Interviewer: The target is the phage head closure protein from Pyruvatibacter.

Target sequence: MTQLYALRPGQLRKRLVLETPIDASDGGGGTTRSWQVATSFWGAVTPLAAGPGIDAEQPGGTVRYRVTCRHRTDIRPGHRLRNGTQTLRVDAVLDPDGTRRWTEARCHEHQP

Starting nanobody, numbered sequentially along the chain: EVQLVESGGGLVQAGGSLRLSCVASGITVSTSFIAWYRQPPGNERDWVATIGPDIADYADSVKGRFTVSRDNAKNTLYLQMNSLEPEDTATYYCWDLDNNIWGQGTLVTVSS

A model of the two together, with the target as the first chain:
């Protein structure tokens, strides 16, 4: 790696809550989902602009976010991150500069 | 411009298999982050798998049964679904995380 990803700890200003899904049988062959608080942490939440693609104009459009925090292994796709009243669904998790100092979660805000 | 089209859904017996396709145009699947989501009837969309240039990750409920792959020559992603269960019944979507583009979805119904 010839260039390091530089994110200062002071830029991690949002207190985020990690929630993990709990699926339970509903007795009829399906499942119900609830969410369990696993932990909280400091992170940066950055809205992502739409790329060159088409911004969908239908109800329930998706707003994407990048969440950056210090390296950790407990955030996985399918988890939720709460930022106050905002709920972010995790779609991908990666090590942005390959140095295991940072974790980047690619997220979207759930839309009904 | 950027477009994702899912296909391959249908009715299948429990224990059976299906392969879903996500044909992309306007992007290159080999360098993109694309996720598979599913929406069971009456429920919110649920993460299934994410594939990127160097990653593939799966929800615990499908790990070992579902495999994501790509055919770069056809610019297509596949979701191979084995050992299907009735709770896998859903509309399946592919989603380009970077361009915020969803496909139209393809319905999978698993009967007992």
């Amino acid at each position: 790696m010839t260039q390091l990803y530089a994110l200062r700890p002071g830029q991690l200003r949002k207190r985020l809550v990690l929630e993990t899904p709990i699926d339970a049988s509903d007795g009829g062959g399906g499942t119900t989902r609830s969410w369990q608080v696993a932990t909280s942490f400091w992170g940066a939440v950055t809205p992502l602009a739409a790329g060159p693609g088409i911004d969908a104009e239908q109800p329930g459009g998706t707003v994407r976010y990048r969440v950056t925090c210090r390296h950790r292994t407990d955030i996985r796709p399918g988890h939720r991150l709460r930022n106050g009243t905002q709920t972010l669904r995790v779609d991908a998790v990666l090590d942005p500069d390959g140095t295991r100092r940072w974790t980047e979660a690619r997220c979207h805000e759930h839309q009904p | 411009e950027v477009q994702l089209v899912e296909s391959g859904g249908g009715l299948v017996q429990a224990g059976g298999s299906l392969r879903l396709s996500c044909v992309a145009s306007g992007i290159t699947v080999s360098t993109s982050f694309i996720a598979w989501y599913r929406q069971p009837p009456g429920n919110e969309r649920d993460w299934v798998a994410t594939i990127g240039p160097d990653i593939a990750d799966y929800a615990d409920s499908v790990k070992g049964r579902f495999t994501v792959s790509r055919d770069n020559a056809k610019n297509t992603l596949y979701l191979q679904m084995n050992s299907l269960e009735p709770e896998d019944t859903a509309t399946y979507y592919c989603w380009d995380l970077d361009n915020n583009i969803w496909g139209q979805g393809t319905l999978v119904t698993v009967s007992s």

Designer: All structures and effects here are computed, not measured, and come from a model's assessment of the predicted interface.

Interviewer: The first round puts D98->S and N99->S into the nanobody's CDR3. What do the old residues touch?

Designer: The starting design has no reliable placement on the target, so no contacts can be assigned. With the serines, predicted binding is weaker. The placement stays uncertain, leaving no structural explanation.

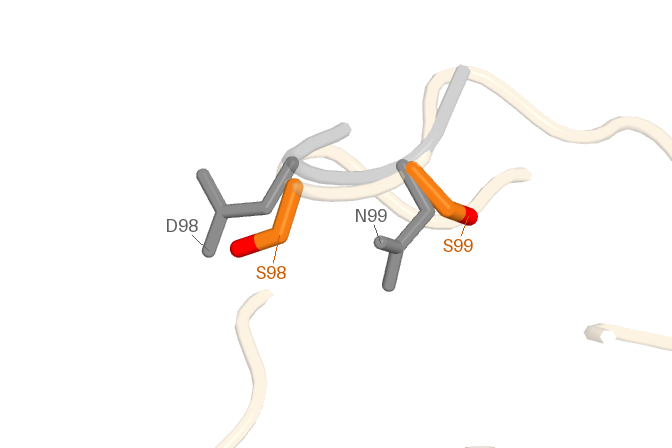
D98->S and N99->S, with the old binder laid onto the new pose, old side chains gray and new ones orange; target residues, blue in close-ups, are too distant to appear. Only one of the repeated predictions is pictured each time, with dashes for its possible hydrogen bonds; some don't hold up in repeat predictions, and the text doesn't count them.

Interviewer: What about W95->Y and D98->Y, also in CDR3?

Designer: Again the old residues have no known partners. Predicted affinity decreases, and there is still no dependable pose to show why. The starting design stays.

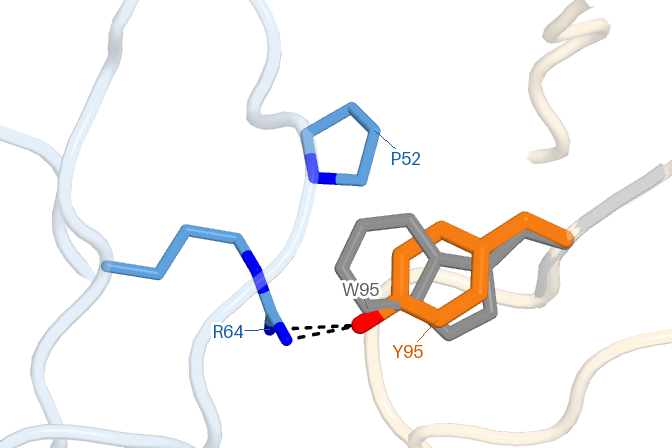
W95->Y near target P52 and R64, with the old binder laid onto the new pose.

Interviewer: Next come A56->I and D57->Q in CDR2, with N99->S.

Designer: None of these has assignable contacts beforehand. Together they are predicted to strengthen binding, and this becomes the best design so far. A pose emerges in which Q57 rests against target P77 and hydrogen-bonds to the backbone of target V93, while I56 and S99 make no consistent contact. A longer, neutral amide may suit that spot better than aspartate, though its contribution isn't isolated.

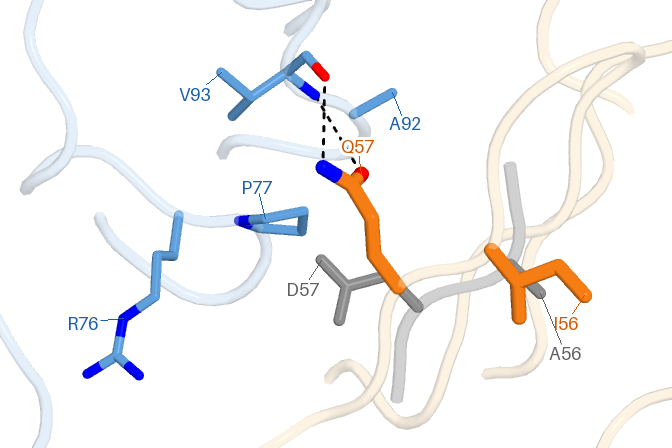
D57->Q and A56->I, with target R76, P77, A92 and V93.

Interviewer: On that design, what do L97->I, D98->M and N100->L do in CDR3?

Designer: L97 lies against target D91, and the backbones of L97 and D98 hydrogen-bond to target R64. D98 also forms a salt bridge with target R106, while N100 touches target T62 and R64 and bonds to the T62 backbone. Predicted binding is much weaker, and the pose becomes unreliable. Hydrophobic side chains probably can't replace those polar interactions, so none is kept.

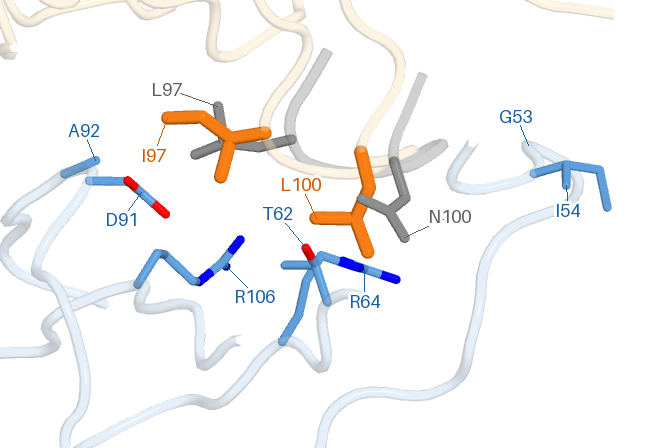
N100->L and L97->I, with target residues including T62, R64, D91 and R106.

Interviewer: And S32->D in CDR1, paired with L97->F?

Designer: S32 has no regular partner, and L97 meets target R64 and D91. Predicted affinity increases greatly, making this the best design so far. F97 keeps the backbone bond and packs against target L48, R64, D91, R106 and C107. The binder's F33 now reaches target A92 and R106, and its W102 hydrogen-bonds to target T62. The larger ring plausibly fills the space better. D32 makes no steady contact, but could help indirectly.

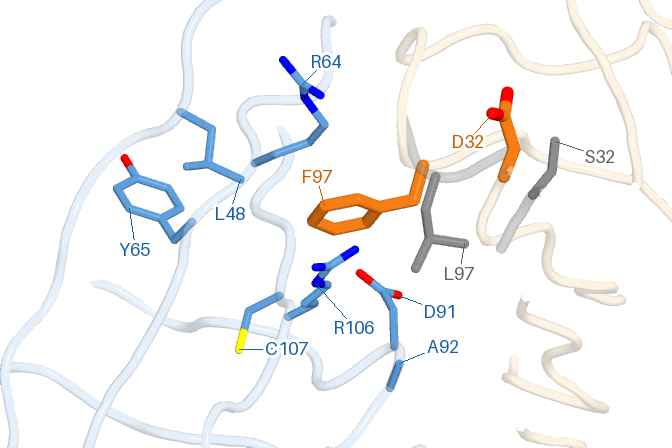
L97->F and S32->D, with target residues including L48, R64, D91, R106 and C107.

Interviewer: What does F33->Y do in CDR1?

Designer: F33 sits against target A92, L94 and R106. Predicted binding is essentially unchanged, and F33 stays. Tyrosine retains L94 and R106 but not A92, suggesting that the ring does the work and the hydroxyl adds little.

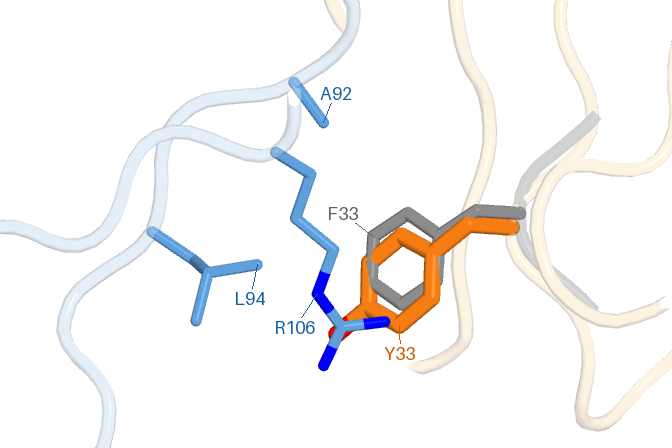
F33->Y, with target A92, L94 and R106.

Interviewer: Take T50->K and Q57->Y in CDR2, plus S99->V.

Designer: T50 hydrogen-bonds to the backbone of target D91, Q57 engages target P77 and V93, and S99 grazes target G51, P52 and R64. The set is predicted to weaken binding sharply and is dropped. No trustworthy pose remains. Bulkier residues may crowd CDR2 and break its hydrogen bonds to the target's backbone.

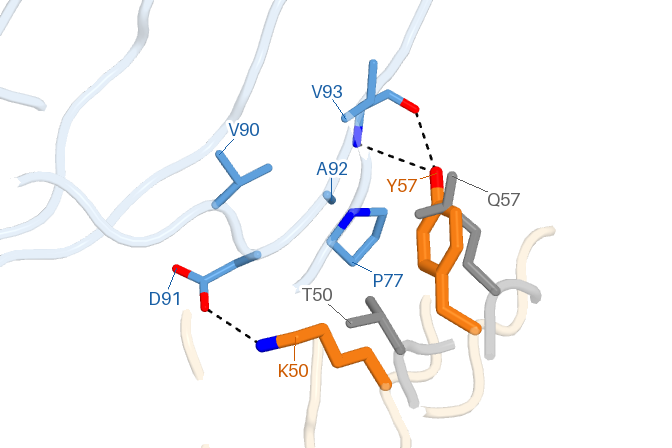
Q57->Y and T50->K, with target P77, V90, D91, A92 and V93.

Interviewer: What if Q57->D and F97->L restore the original residues?

Designer: Q57 has those P77 and V93 contacts, and F97 spans the target patch from L48 to R106 and C107. Predicted affinity decreases steeply, with no dependable placement. This suggests that at least one of the two supports the earlier gains, and both Q57 and F97 stay.

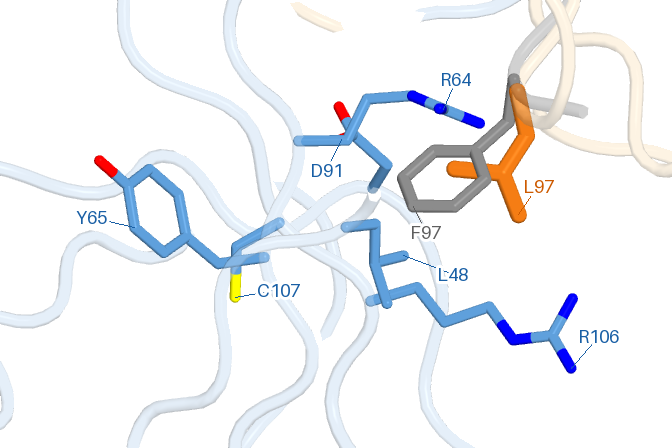
F97->L laid onto the earlier design's pose, with target residues including L48, R64, D91 and R106.

Interviewer: How does N100->G fare alone?

Designer: N100 packs against target T62 and R64 and bonds to the T62 backbone. With glycine, predicted binding is stronger, and this is now the best design so far. G100 pairs with T62 backbone to backbone. The binder's V2 and I101 gain contact with target Q58, and its E44 hydrogen-bonds to target W35, although its D60 loses a salt bridge with target R76. Glycine's small size and flexibility probably let CDR3 settle against the target's loop.

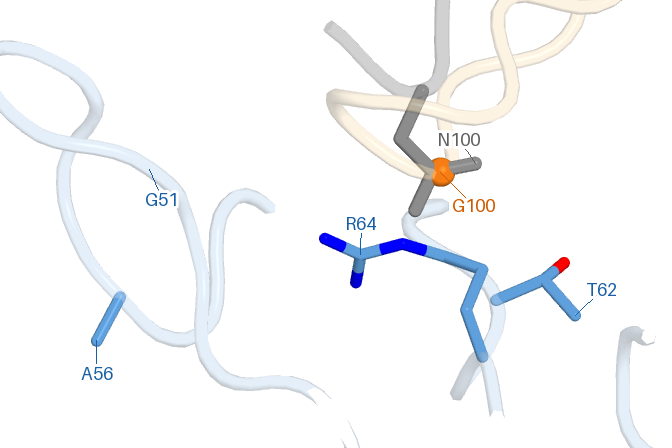
N100->G, with target G51, A56, T62 and R64.

Interviewer: From there, what about F33->D and F97->E?

Designer: Both rings pack against the target, F33 at A92, L94 and R106, and F97 around L48, R64 and D91. Predicted binding is far weaker, the pose is uncertain, and the rings stay. Despite the nearby arginines, this surface seems to need nonpolar packing, and glutamate could also repel target D91.

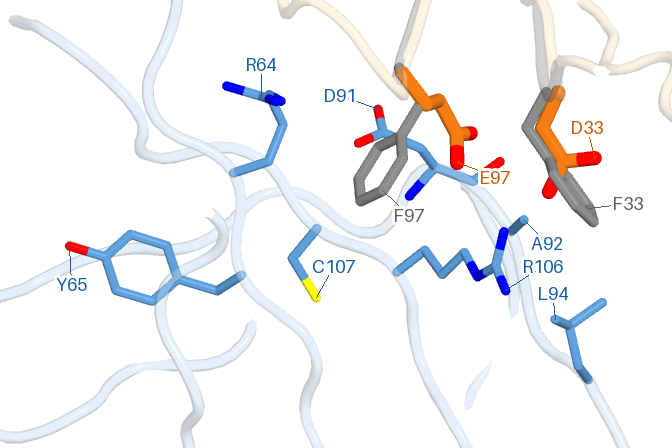
F97->E and F33->D laid onto the earlier design's pose, with target residues including R64, D91, L94 and R106.

Interviewer: And F33->K, S99->R and G100->T?

Designer: F33 covers that same patch, S99 now leans on target I54, and G100 pairs with target T62. Predicted affinity decreases heavily, and the variant, which has no reliable pose, is discarded. Positive charges near target R106 and R64 may be repelled, and threonine may restrict the loop.

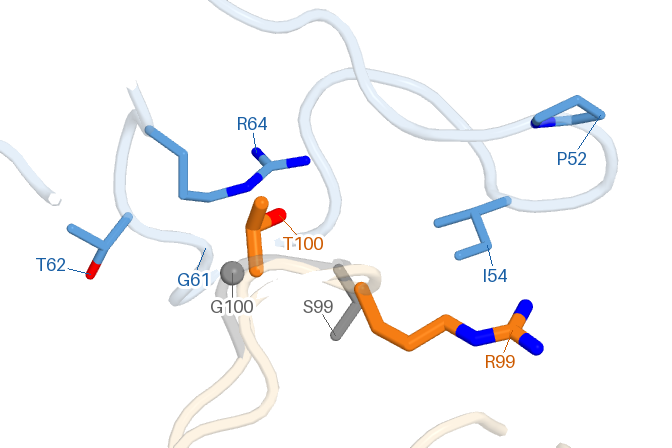
G100->T and S99->R laid onto the earlier design's pose, with target P52, I54, G61, T62 and R64.

Interviewer: What happens with just S99->T?

Designer: S99 touches target I54. Predicted binding holds about level, so serine stays. Threonine makes the same contact, and its extra methyl group apparently fits without adding much.

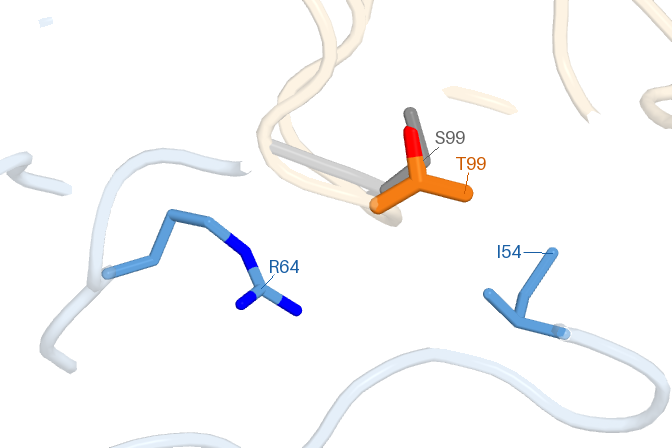
S99->T, with target I54 and R64.

Interviewer: Now Q57->S, D98->Y and S99->Q.

Designer: At this stage Q57 rests on target P77, D98's backbone bonds to target R64, and S99 meets target I54. These mutations are predicted to weaken binding greatly and aren't kept. Y98 preserves the backbone bond, but S57 and Q99 only brush their partners. The binder shifts, losing its V2 bond to target Q58, its E44 bond to target W35 and its F33 packing against target R106. Poorer local fit may be unsettling the wider interface.

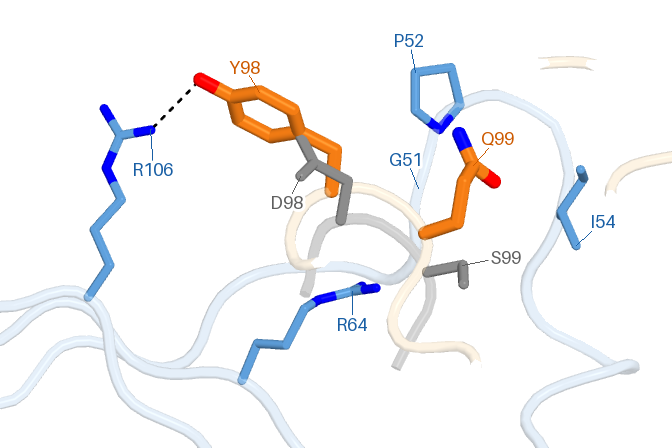
D98->Y and S99->Q, with target G51, P52, I54, R64 and R106.

Interviewer: What follows from T50->H and D54->T in CDR2, with F97->Y?

Designer: T50 bonds to the backbone of target D91, the binder's D54 has no steady partner, and F97 fills the site beside target R64. Predicted binding is much weaker, with no credible pose, so all are dropped. Histidine may disrupt the hydrogen bond, or tyrosine's hydroxyl may lack room, but the causes can't be separated.

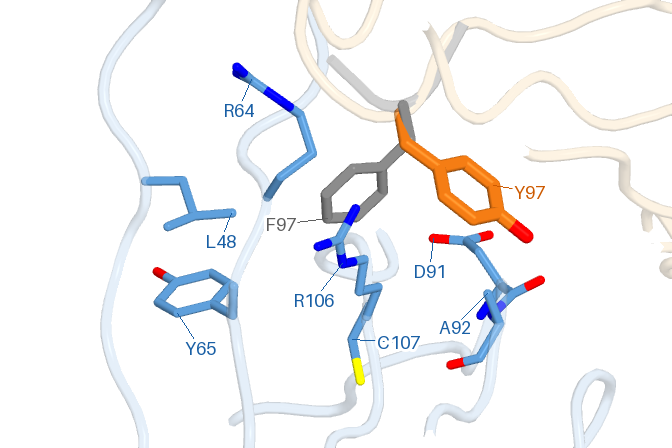
F97->Y laid onto the earlier design's pose, with target residues including L48, R64, D91 and C107.

Interviewer: And F97->M by itself?

Designer: F97 contacts target L48, R64, D91, R106 and C107. Predicted affinity is about the same, and phenylalanine stays. M97 keeps the backbone bond to R64 and packs on D91 and R106, while the binder's F33 loses target A92 and R106. The lost contacts don't explain the level result, but a long, flexible nonpolar chain appears able to stand in for the ring.

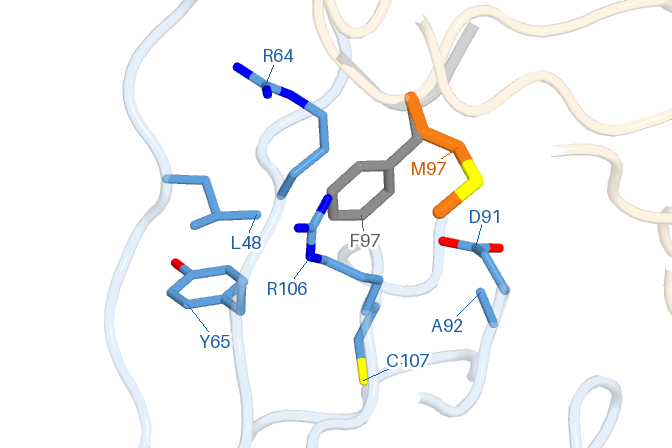
F97->M, with target residues including L48, R64, D91, R106 and C107.

Interviewer: Consider Q57->N, W95->N and F97->G.

Designer: Q57 touches target P77, W95 packs against target R64, D91 and H108, and F97 occupies the neighboring site. Predicted affinity decreases drastically, and no reliable pose survives. Shrinking all of them probably removes much of the central packing, so the best design so far stands.

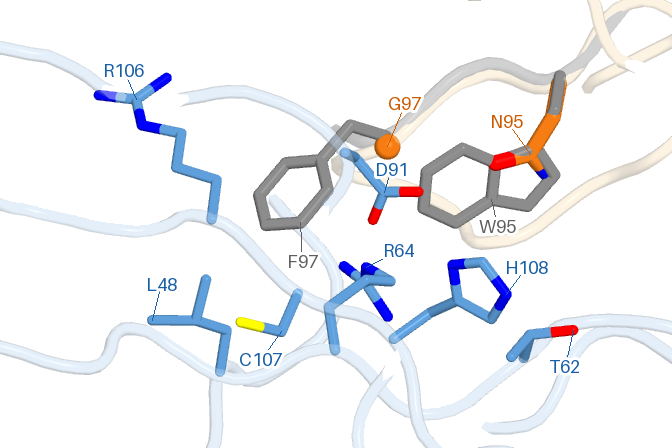
F97->G and W95->N laid onto the earlier design's pose, with target residues including L48, R64, D91, R106 and H108.

Interviewer: What about D54->L with W95->H?

Designer: The binder's D54 has no consistent contact, and W95 covers target R64, D91 and H108. Predicted binding is weaker, and neither mutation is kept. L54 finds no partner, and H95 only skims target T62, D91 and H108. The binder's W102 loses its bond to target T62, and its D46 comes near the like-charged target D23, though its E1 gains contact with target Q58. Histidine is probably too small to replace tryptophan here.

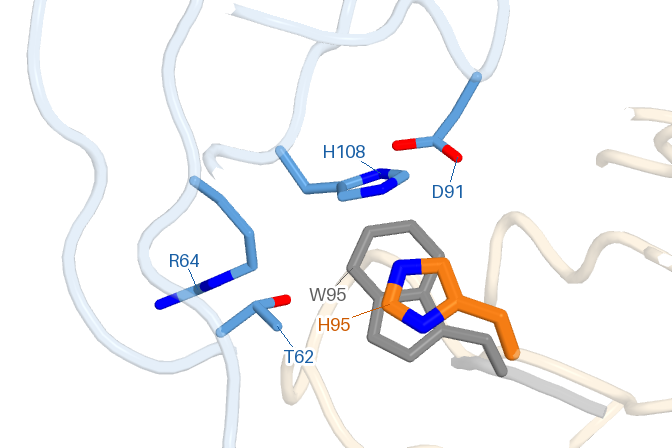
W95->H, with target T62, R64, D91 and H108.

Interviewer: And D32->Y, F33->P and F97->L?

Designer: D32 has no steady partner, while F33 and F97 pack on adjoining patches that share target R106. The combination is predicted to weaken binding substantially and is dropped. Y32 gains a hydrogen bond to the backbone of target P52, but P33 makes no steady contact, and L97 keeps only target D91 and its backbone bond to target R64. The new bond apparently can't make up for the lost packing.

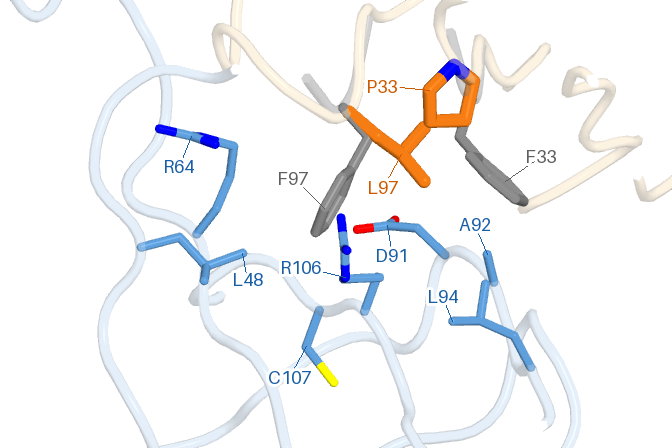
F97->L and F33->P, with target residues including L48, R64, D91, A92, L94 and R106.

Interviewer: Which design is best overall?

Designer: The one carrying S32->D, A56->I, D57->Q, L97->F, N99->S and N100->G. Its predicted binding is far stronger than the starting design's, and its interface is modelled with confidence.

Final sequence: EVQLVESGGGLVQAGGSLRLSCVASGITVSTDFIAWYRQPPGNERDWVATIGPDIIQYADSVKGRFTVSRDNAKNTLYLQMNSLEPEDTATYYCWDFDSGIWGQGTLVTVSS

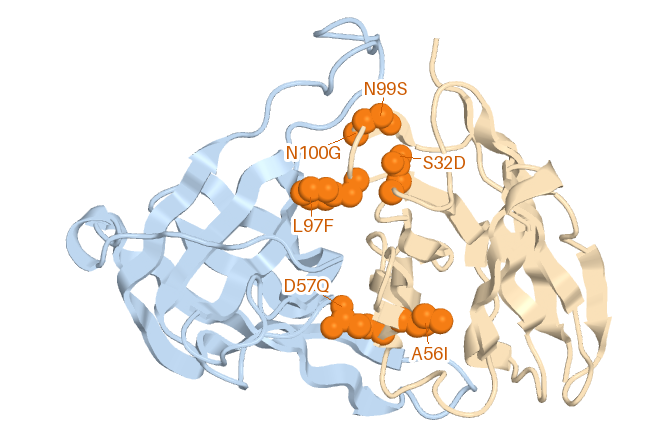
The final complex, with the target pale blue, the binder pale orange and side chains that differ from the start as orange spheres.

Interviewer: So what does this target want from a binder?

Designer: The predictions favor large, mostly nonpolar side chains over the target's strands around R64, D91, L94, R106 and H108. On the binder, that means tryptophan at 95, phenylalanine or methionine at 97, and phenylalanine or tyrosine at 33. Along the target's loop, they favor serine or threonine at binder position 99, against target I54, and glycine at 100, pairing with the backbone of target T62.

In the favored design, binder Q57 rests on target P77, T50 bonds to the backbone of target D91, and the backbones of F97 and D98 hold target R64. The framework contributes too, although no round varies it: Y37 bonds to target D91, W47 packs on target P77 and G78, and E44 and D46 form salt bridges with target R89 and R33, respectively.

The predictions disfavor charges at binder positions 33 and 97, shrinking the central hydrophobic residues, and bulk at 50, 99 or 100. Those warnings come from combined mutations, so they are less certain for any single position.